The binder covered a patch of 3-hydroxyacyl-ACP dehydratase from Pseudomonas where a helix ran beside the edge of a sheet. Greasy side chains and exposed backbone made up much of this surface, with a few charged residues around the rim. No experiment lies behind what follows: the structures and the verdicts on binding were all computed.

Target sequence: MMDDCEMHMDELESAARISALAQGIPFRFIDRVRFLDRERVITELHRQPMPGRFVDNDPIEMIALLEFAAQSSGLILRERRERPGGPGMITSFSQVQRKLLSPLQFPLYLESRLTDERHVLFDFAFEIRSAHQPAVSGNVGIYLRG

Starting binder, an 86-residue miniprotein: GLTYDQVFDVGEELLEKLPPDATPDELRKAIKDAAKKLGIPESDVPKLIDAHFNFLSNLANIAGMSLEDLVKKVGIKGLLRIFFVN

The predicted pose of the binder on its target:
Amino acid sequence: MMDDCEMHMDELESAARISALAQGIPFRFIDRVRFLDRERVITELHRQPMPGRFVDNDPIEMIALLEFAAQSSGLILRERRERPGGPGMITSFSQVQRKLLSPLQFPLYLESRLTDERHVLFDFAFEIRSAHQPAVSGNVGIYLRG
Amino acid sequence: GLTYDQVFDVGEELLEKLPPDATPDELRKAIKDAAKKLGIPESDVPKLIDAHFNFLSNLANIAGMSLEDLVKKVGIKGLLRIFFVN
């Protein structure tokens, strides 16, 4: 019954982290990975990550989309490692542009590409599409903890 | 100098210690306290504060709102969690 045992190391701490994931800022924004290799990823988000908070031009929507982009770009970093790595930290978002002014229609599709790598610093260019139209684009920088 | 590992370590301390309703001034104090706890030289503390606040200000700019309003709407802890990527 205790195979790789879900609550083994610290049941109180594990329960608190799970509870935070269920109630806080969404921890996981990716509903599907359509393509992934060492340089590029295509992901989908099938529903708004903060129900009841996605309205036209709501500033929270942009923050959620940036998180979607960062988590998706992080998958490329996972593919590039020979073993499970530690967490990363976002160093920047830049050149972020909202291209679609109408309400976003789900599912959203994101493509991210690795554009530069320097030691533990990685830059990605991303684009999010809604109803087959470009909706948001930008760049995200990620520091990968060694 | 200040390293990315040090900025990361301070961020984890902040997520642990800050209440959800912390103000920007309370964030500055928490950064100073975390720096002291983690042995970061006082001469690097201004840069450490800048690293966290520049990130938050950039998010606010992208969202089209003041930092104060973004903090009120999302909360400091929510914004700091955005720092981290698994």

The binder's first helix lay against the target's M89, Y143 and R145. Its third helix covered the target's I63 and F93, and its tail ran along the target's G88 to I90. Each trial made mutations in the incumbent, the best design so far, and was compared with it.

Trial 1 was D9->M/F55->E. The binder's D9 had formed a salt bridge with the target's R145, and F55 had rested on the target's I90 and F93. Predicted binding was about the same, so the incumbent stayed. Both new side chains only grazed the target, while the binder's F8, I62 and I82 gained contacts. Those gains may have offset the losses.

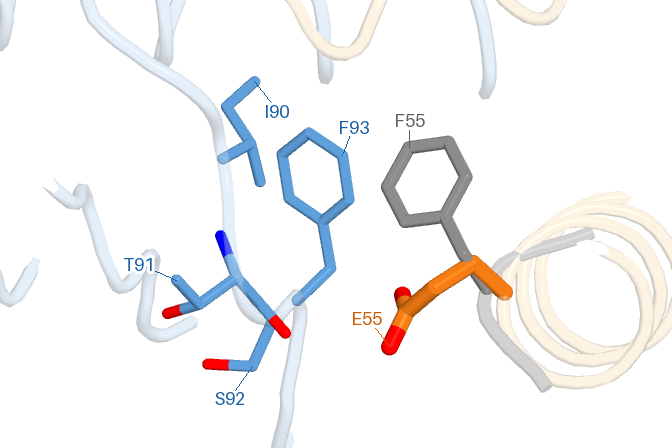
F55->E beside the target's I90, T91, S92 and F93, with the old side chain in gray, the new one in orange and target residues in blue. Dashes in these pictures mark polar contacts in a single prediction; a bond that most other predictions lack is treated as absent in the text.

In trial 2, E12->D/L59->M, the outgoing glutamate had brushed the target's R145 and the leucine had sat against its I63 and F93. The variant was a poorer predicted binder. The shorter D12 made no lasting contact, and M59 touched only I63. A flexible methionine may have filled this hydrophobic spot less well than leucine.

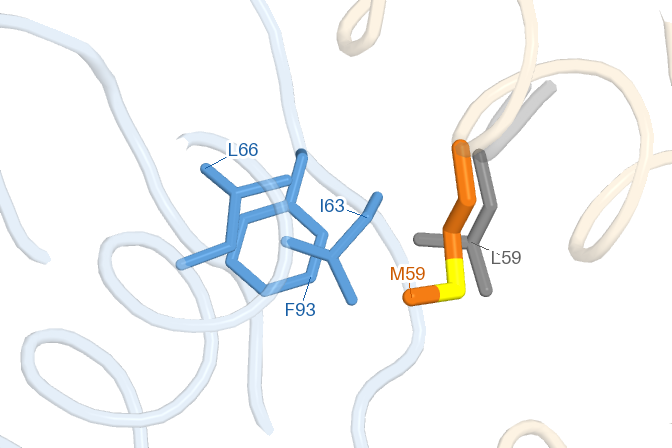
L59->M with the target's I63, L66 and F93.

Trial 3 brought G78->V/N86->F. The glycine had no stable contact, while the binder's terminal N86 made a backbone hydrogen bond to the target's R78. The calculation favored neither design, and the incumbent remained. F86 lost that bond but lay against the target's A22 and P87, and the binder's V74 gained a backbone hydrogen bond to the target's R53. It was plausibly an even trade.

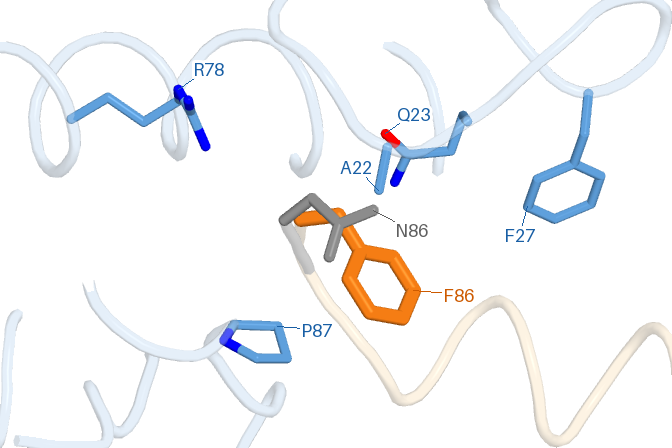
N86->F among the target's A22, Q23, F27, R78 and P87.

Trial 4, F55->M/F83->V, replaced two aromatic rings. F55 had covered the target's I90 and F93, while F83 leaned on its M89 and shared a backbone hydrogen bond with I90. The pair was predicted to weaken binding. M55 touched I90 and T91 but missed F93. V83 kept the backbone bond yet no longer reached M89, perhaps because valine was too short.

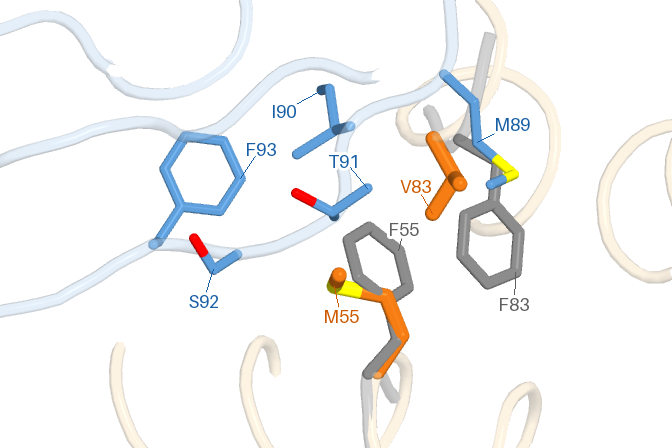
F83->V and F55->M along the target's M89 to F93.

F55->Y/A63->S made up trial 5. The binder's F55 had met the target's I90 and F93, and its A63 had nestled against the target's P59 and I63. This design came out behind in the prediction. Y55 retained only I90, and S63 only P59. Each mutation added a hydroxyl that found no hydrogen bond to the target, a possible cost on a greasy surface.

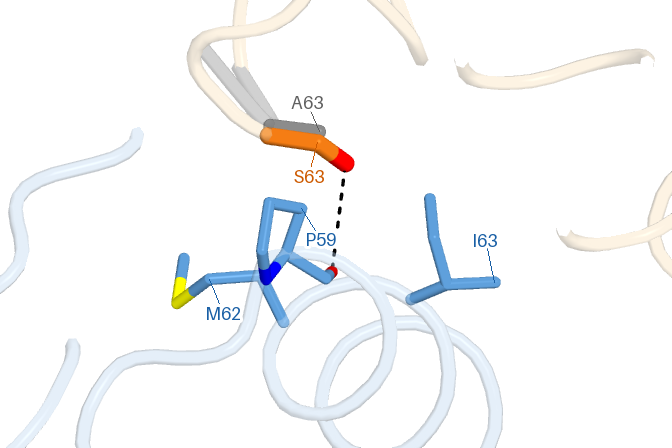
A63->S near the target's P59, M62 and I63.

Trial 6 tested L70->K/F84->D, at positions that had only skimmed the target's I63 and G88, respectively. The result was expected to be a much weaker binder. The binder shifted on the target: K70 settled against I63, D84 grazed P87, and the binder's L59 and K73 lost hydrophobic contacts. The old side chains may have supported the binder's own shape, a job poorly suited to charged residues.

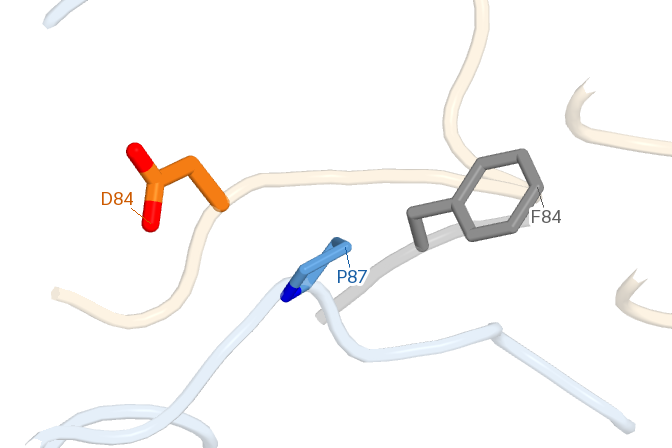
F84->D near the target's P87, with the old binder overlaid on the new pose.

Trial 7 was F8->H/I62->R. The binder's F8 had been tucked among the target's P87, M89 and R145, and its I62 against the target's L66 and V96. The calculation strongly disfavored the variant. It could not be placed on the target with confidence, so no new contacts could be read. A more polar ring and a long, charged side chain may each have been hard to accommodate.

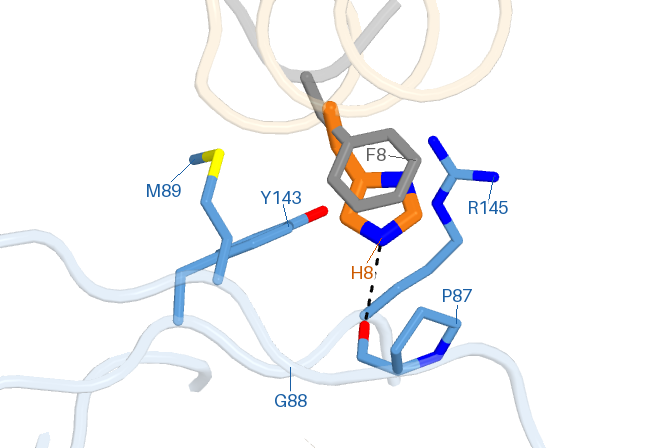
F8->H with the target's P87, G88, M89, Y143 and R145.

Trial 8 combined Y4->K/L59->M. The tyrosine had spanned the target's M89, T91, L121 and Y143, and the leucine had touched its I63 and F93. The combination was a poorer predicted binder. K4 kept all but M89, while M59 held both of leucine's partners and added the target's L66. These contacts did not explain the decline, though methionine at 59 had also appeared in the setback of trial 2.

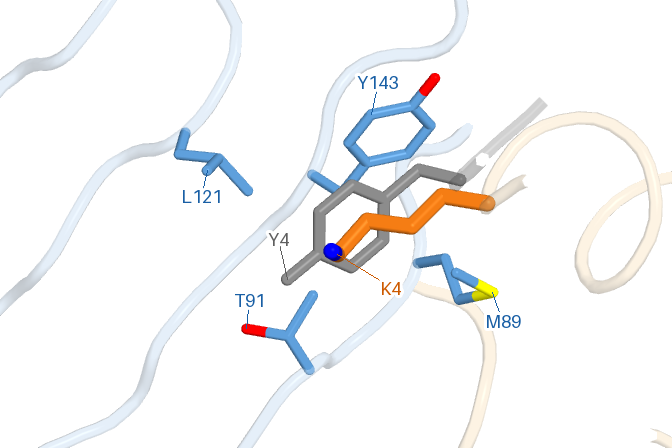
Y4->K against the target's M89, T91, L121 and Y143.

In trial 9, K73->Q/N86->P, the original lysine had a salt bridge to the target's D58 and lay against its I60. The asparagine had the backbone hydrogen bond to the target's R78. The variant came out ahead in the prediction and became the incumbent, with both mutations carried forward.

Q73 gave up the salt bridge but stayed on I60. P86 preserved the R78 bond and also fitted against the target's L21, A22 and Q23, while the binder's F8 gained the target's Y143. Proline may have stiffened the tail and added hydrophobic contact without the sacrifice phenylalanine had made, although its share could not be separated from that of Q73.

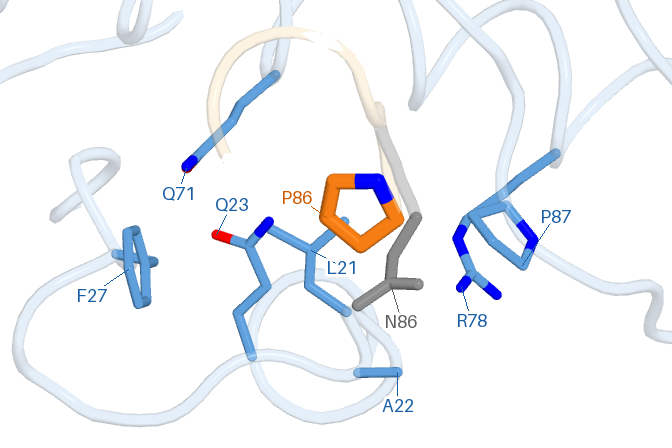
N86->P surrounded by the target's L21, A22, Q23, F27, Q71, R78 and P87.

Trial 10 made V7->F/F84->Q. The valine had rested on the target's M89, and the phenylalanine had lightly touched its Q23, G88 and M89. These mutations were predicted to weaken binding sharply. F7 still met M89 and Q84 still brushed G88, so the contacts gave little explanation. Crowding at 7 was possible, and, as in trial 6, a polar residue at 84 may have removed support for the tail.

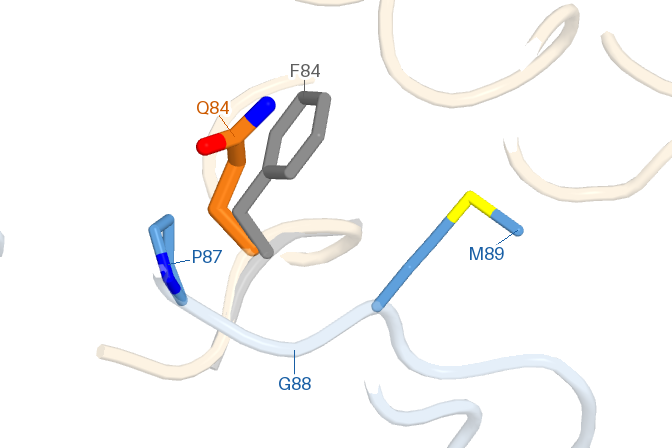
F84->Q beside the target's P87, G88 and M89.

Trial 11, D9->W/V74->A, changed the aspartate that paired with the target's R145 and a valine at the fringe of its I60. The design was disfavored by the calculation. W9 and A74 made only glancing contact with those same residues, and the binder's F8 lost the target's Y143. The missing salt bridge may have mattered more here than in trial 1, where other contacts had appeared.

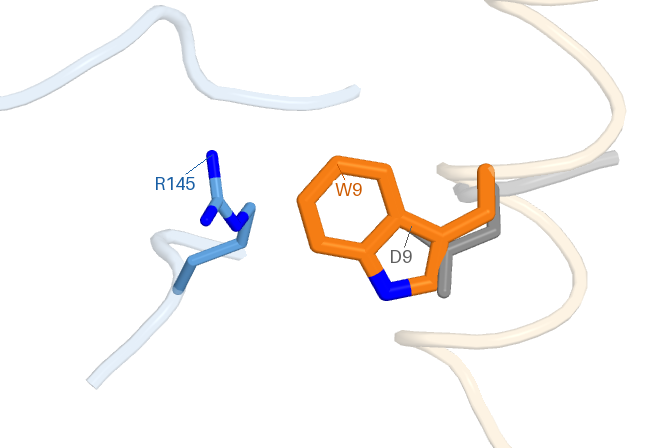
D9->W next to the target's R145.

Trial 12 introduced I62->Q/F83->K. The isoleucine had lain against the target's L66 and V96, and the phenylalanine had its M89 contact and backbone bond to the target's I90. This variant was expected to be a stronger binder, and it took over as incumbent with both mutations.

Q62 lay along the target's F93, S94 and V96 and hydrogen-bonded to the backbone of Q95 and V96. A neutral amide can both donate and accept hydrogen bonds, which may have suited this loop in a way arginine had not. K83 kept both of phenylalanine's interactions, its long carbon chain apparently reaching M89 where valine had fallen short. Neither mutation was tested alone.

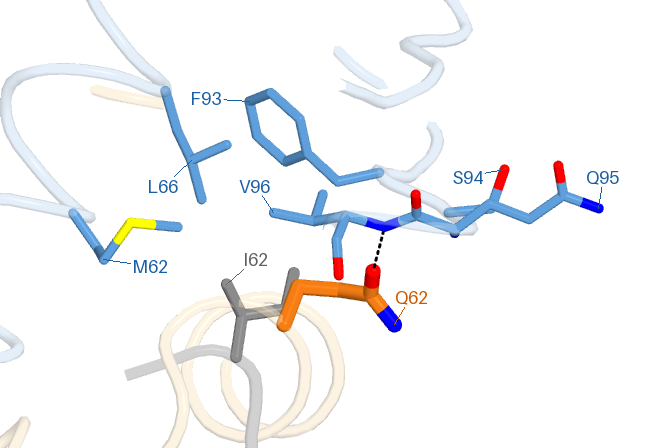
I62->Q with the target's M62, L66, F93, S94, Q95 and V96.

Next came N58->D/M65->Q, in trial 13. The binder's N58 had touched the target's S92 and hydrogen-bonded to the backbone of F93, while M65 covered the target's P59 and I60. The variant fell far behind in the prediction. D58 of the binder had no lasting contact, Q65 kept only P59, and Q62 lost its bond to the target's Q95. Aspartate lacks asparagine's hydrogen-bond donor, which may have loosened this edge of the interface.

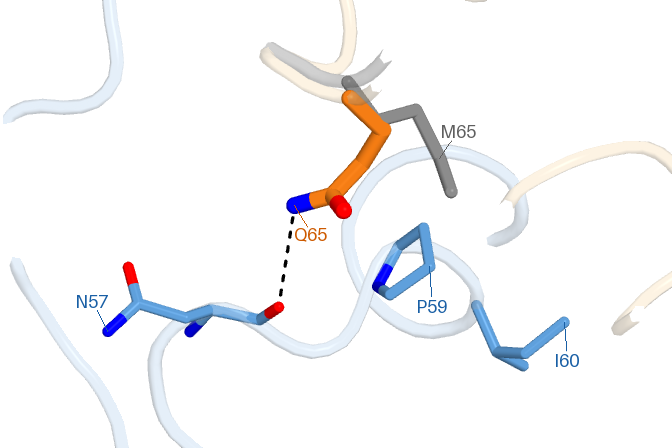
M65->Q near the target's N57, P59 and I60.

Trial 14 was Y4->T/D5->S. The tyrosine had contacted the target's T91, L121 and Y143, and the aspartate had a hydrogen bond to Y143 and a salt bridge to R145. Predicted binding hardly moved, leaving the incumbent in place. T4 touched only Y143, and S5 made a backbone hydrogen bond to R145. This end of the helix apparently contributed less than its many contacts suggested.

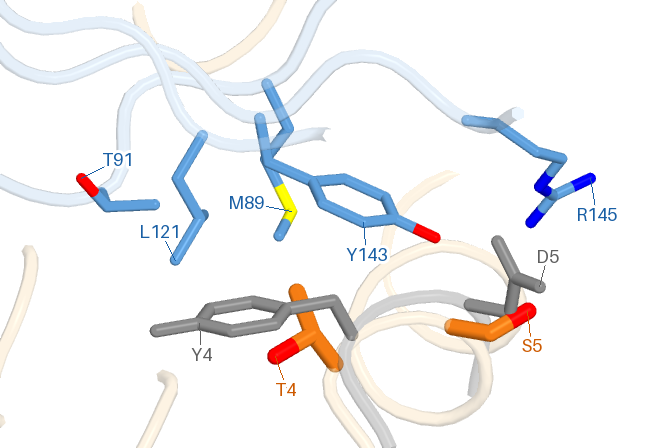
Y4->T and D5->S facing the target's M89, T91, L121, Y143 and R145.

Trial 15 applied V7->S/F8->W. V7 had sat on the target's M89, and F8 among its P87, M89, Y143 and R145. The outcome was a much poorer predicted binder. S7 scarcely reached M89, W8 exchanged Y143 for G88, and the binder's F84 lost the target's P87. Together with trials 7 and 10, this suggested a close fit around M89 that was sensitive to both size and polarity.

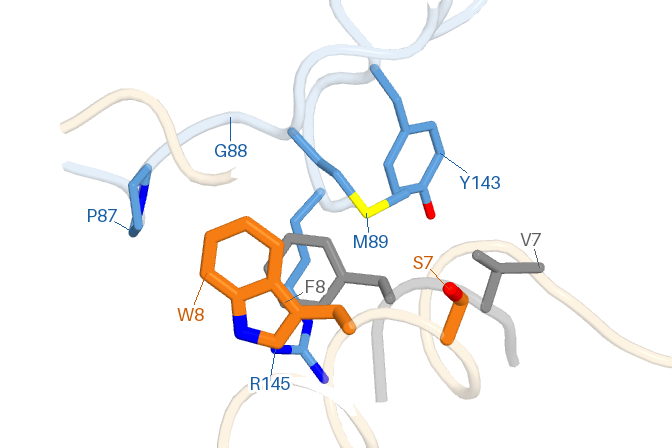
F8->W and V7->S around the target's P87, G88, M89, Y143 and R145.

In trial 16, N58->Q/L59->I, the asparagine had touched the target's S92 and bonded to its F93 backbone, and the leucine had met its I63 and F93. The calculation heavily disfavored the pair. Both replacements kept those interactions, but the binder's Q62 lost the target's F93 and S94 and its bond to Q95, picking up L66 instead. A longer amide or a differently branched neighbor may have nudged Q62 out of place.

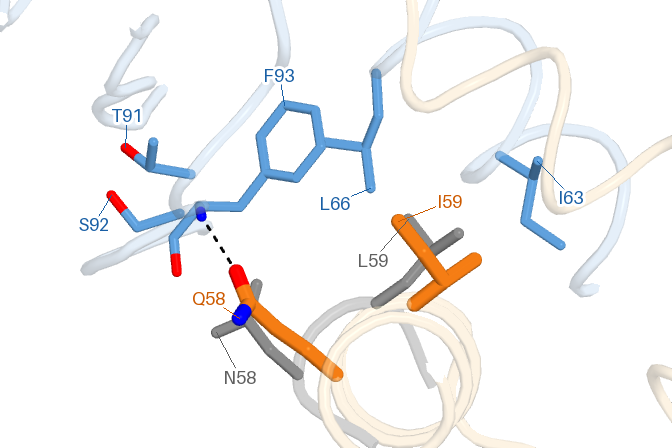
L59->I and N58->Q with the target's I63, L66, T91, S92 and F93.

Trial 17 paired D9->G/V85->T. D9 had its salt bridge to the target's R145, while V85 nestled against the target's A70 and I90 and shared a backbone hydrogen bond with G88. The design was expected to be a far weaker binder. The binder shifted, G9 had no stable contact, and T85 left valine's partners to touch the target's I25 and hydrogen-bond to E67. The new hydroxyl may have drawn the tail out of position, and glycine may also have weakened the first helix.

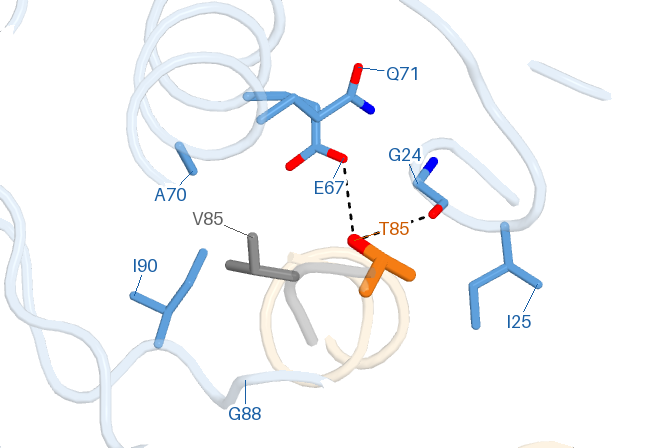
V85->T among the target's G24, I25, E67, A70, Q71, G88 and I90.

The best design overall was the one from trial 12, carrying I62->Q/K73->Q/F83->K/N86->P. It was a better predicted binder than the start, and its interface was modelled with confidence.

Final sequence: GLTYDQVFDVGEELLEKLPPDATPDELRKAIKDAAKKLGIPESDVPKLIDAHFNFLSNLANQAGMSLEDLVKQVGIKGLLRIKFVP

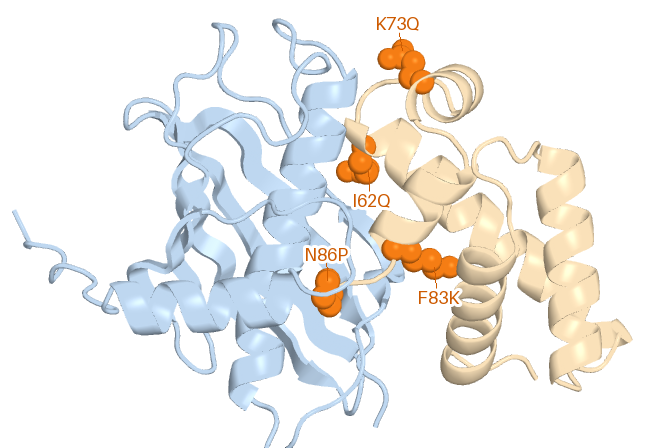
The final complex, with the target in pale blue, the binder in pale orange and the side chains that differ from the start as orange spheres.

Because mutations came in pairs, the lessons for single positions remained inferences. Around the target's M89, the predictions favored a compact valine at binder position 7 and phenylalanine at 8, with larger or more polar replacements best avoided. Positions 4 and 5 tolerated small polar residues together, and no replacement of the salt-bridging D9 brought a gain.

Along the target's S92 to V96, they favored neutral amides of the right length to reach exposed backbone: asparagine at binder position 58 and glutamine at 62. Beside these, the target's P59, I60 and I63 appeared to prefer nonpolar partners, namely the binder's L59, A63 and M65. Designs with a charge at 58 or 62 fared badly, as did those with even conservative swaps at 59, whereas the salt bridge from 73 was dispensable.

In the tail, the predictions favored preserving the backbone bonds to the target's I90, G88 and R78. That went with a side chain at binder position 83 long enough to reach the target's M89, phenylalanine at 84, valine at 85 and proline at 86. Polar residues at 84 or 85 appeared only in designs predicted to bind far more weakly.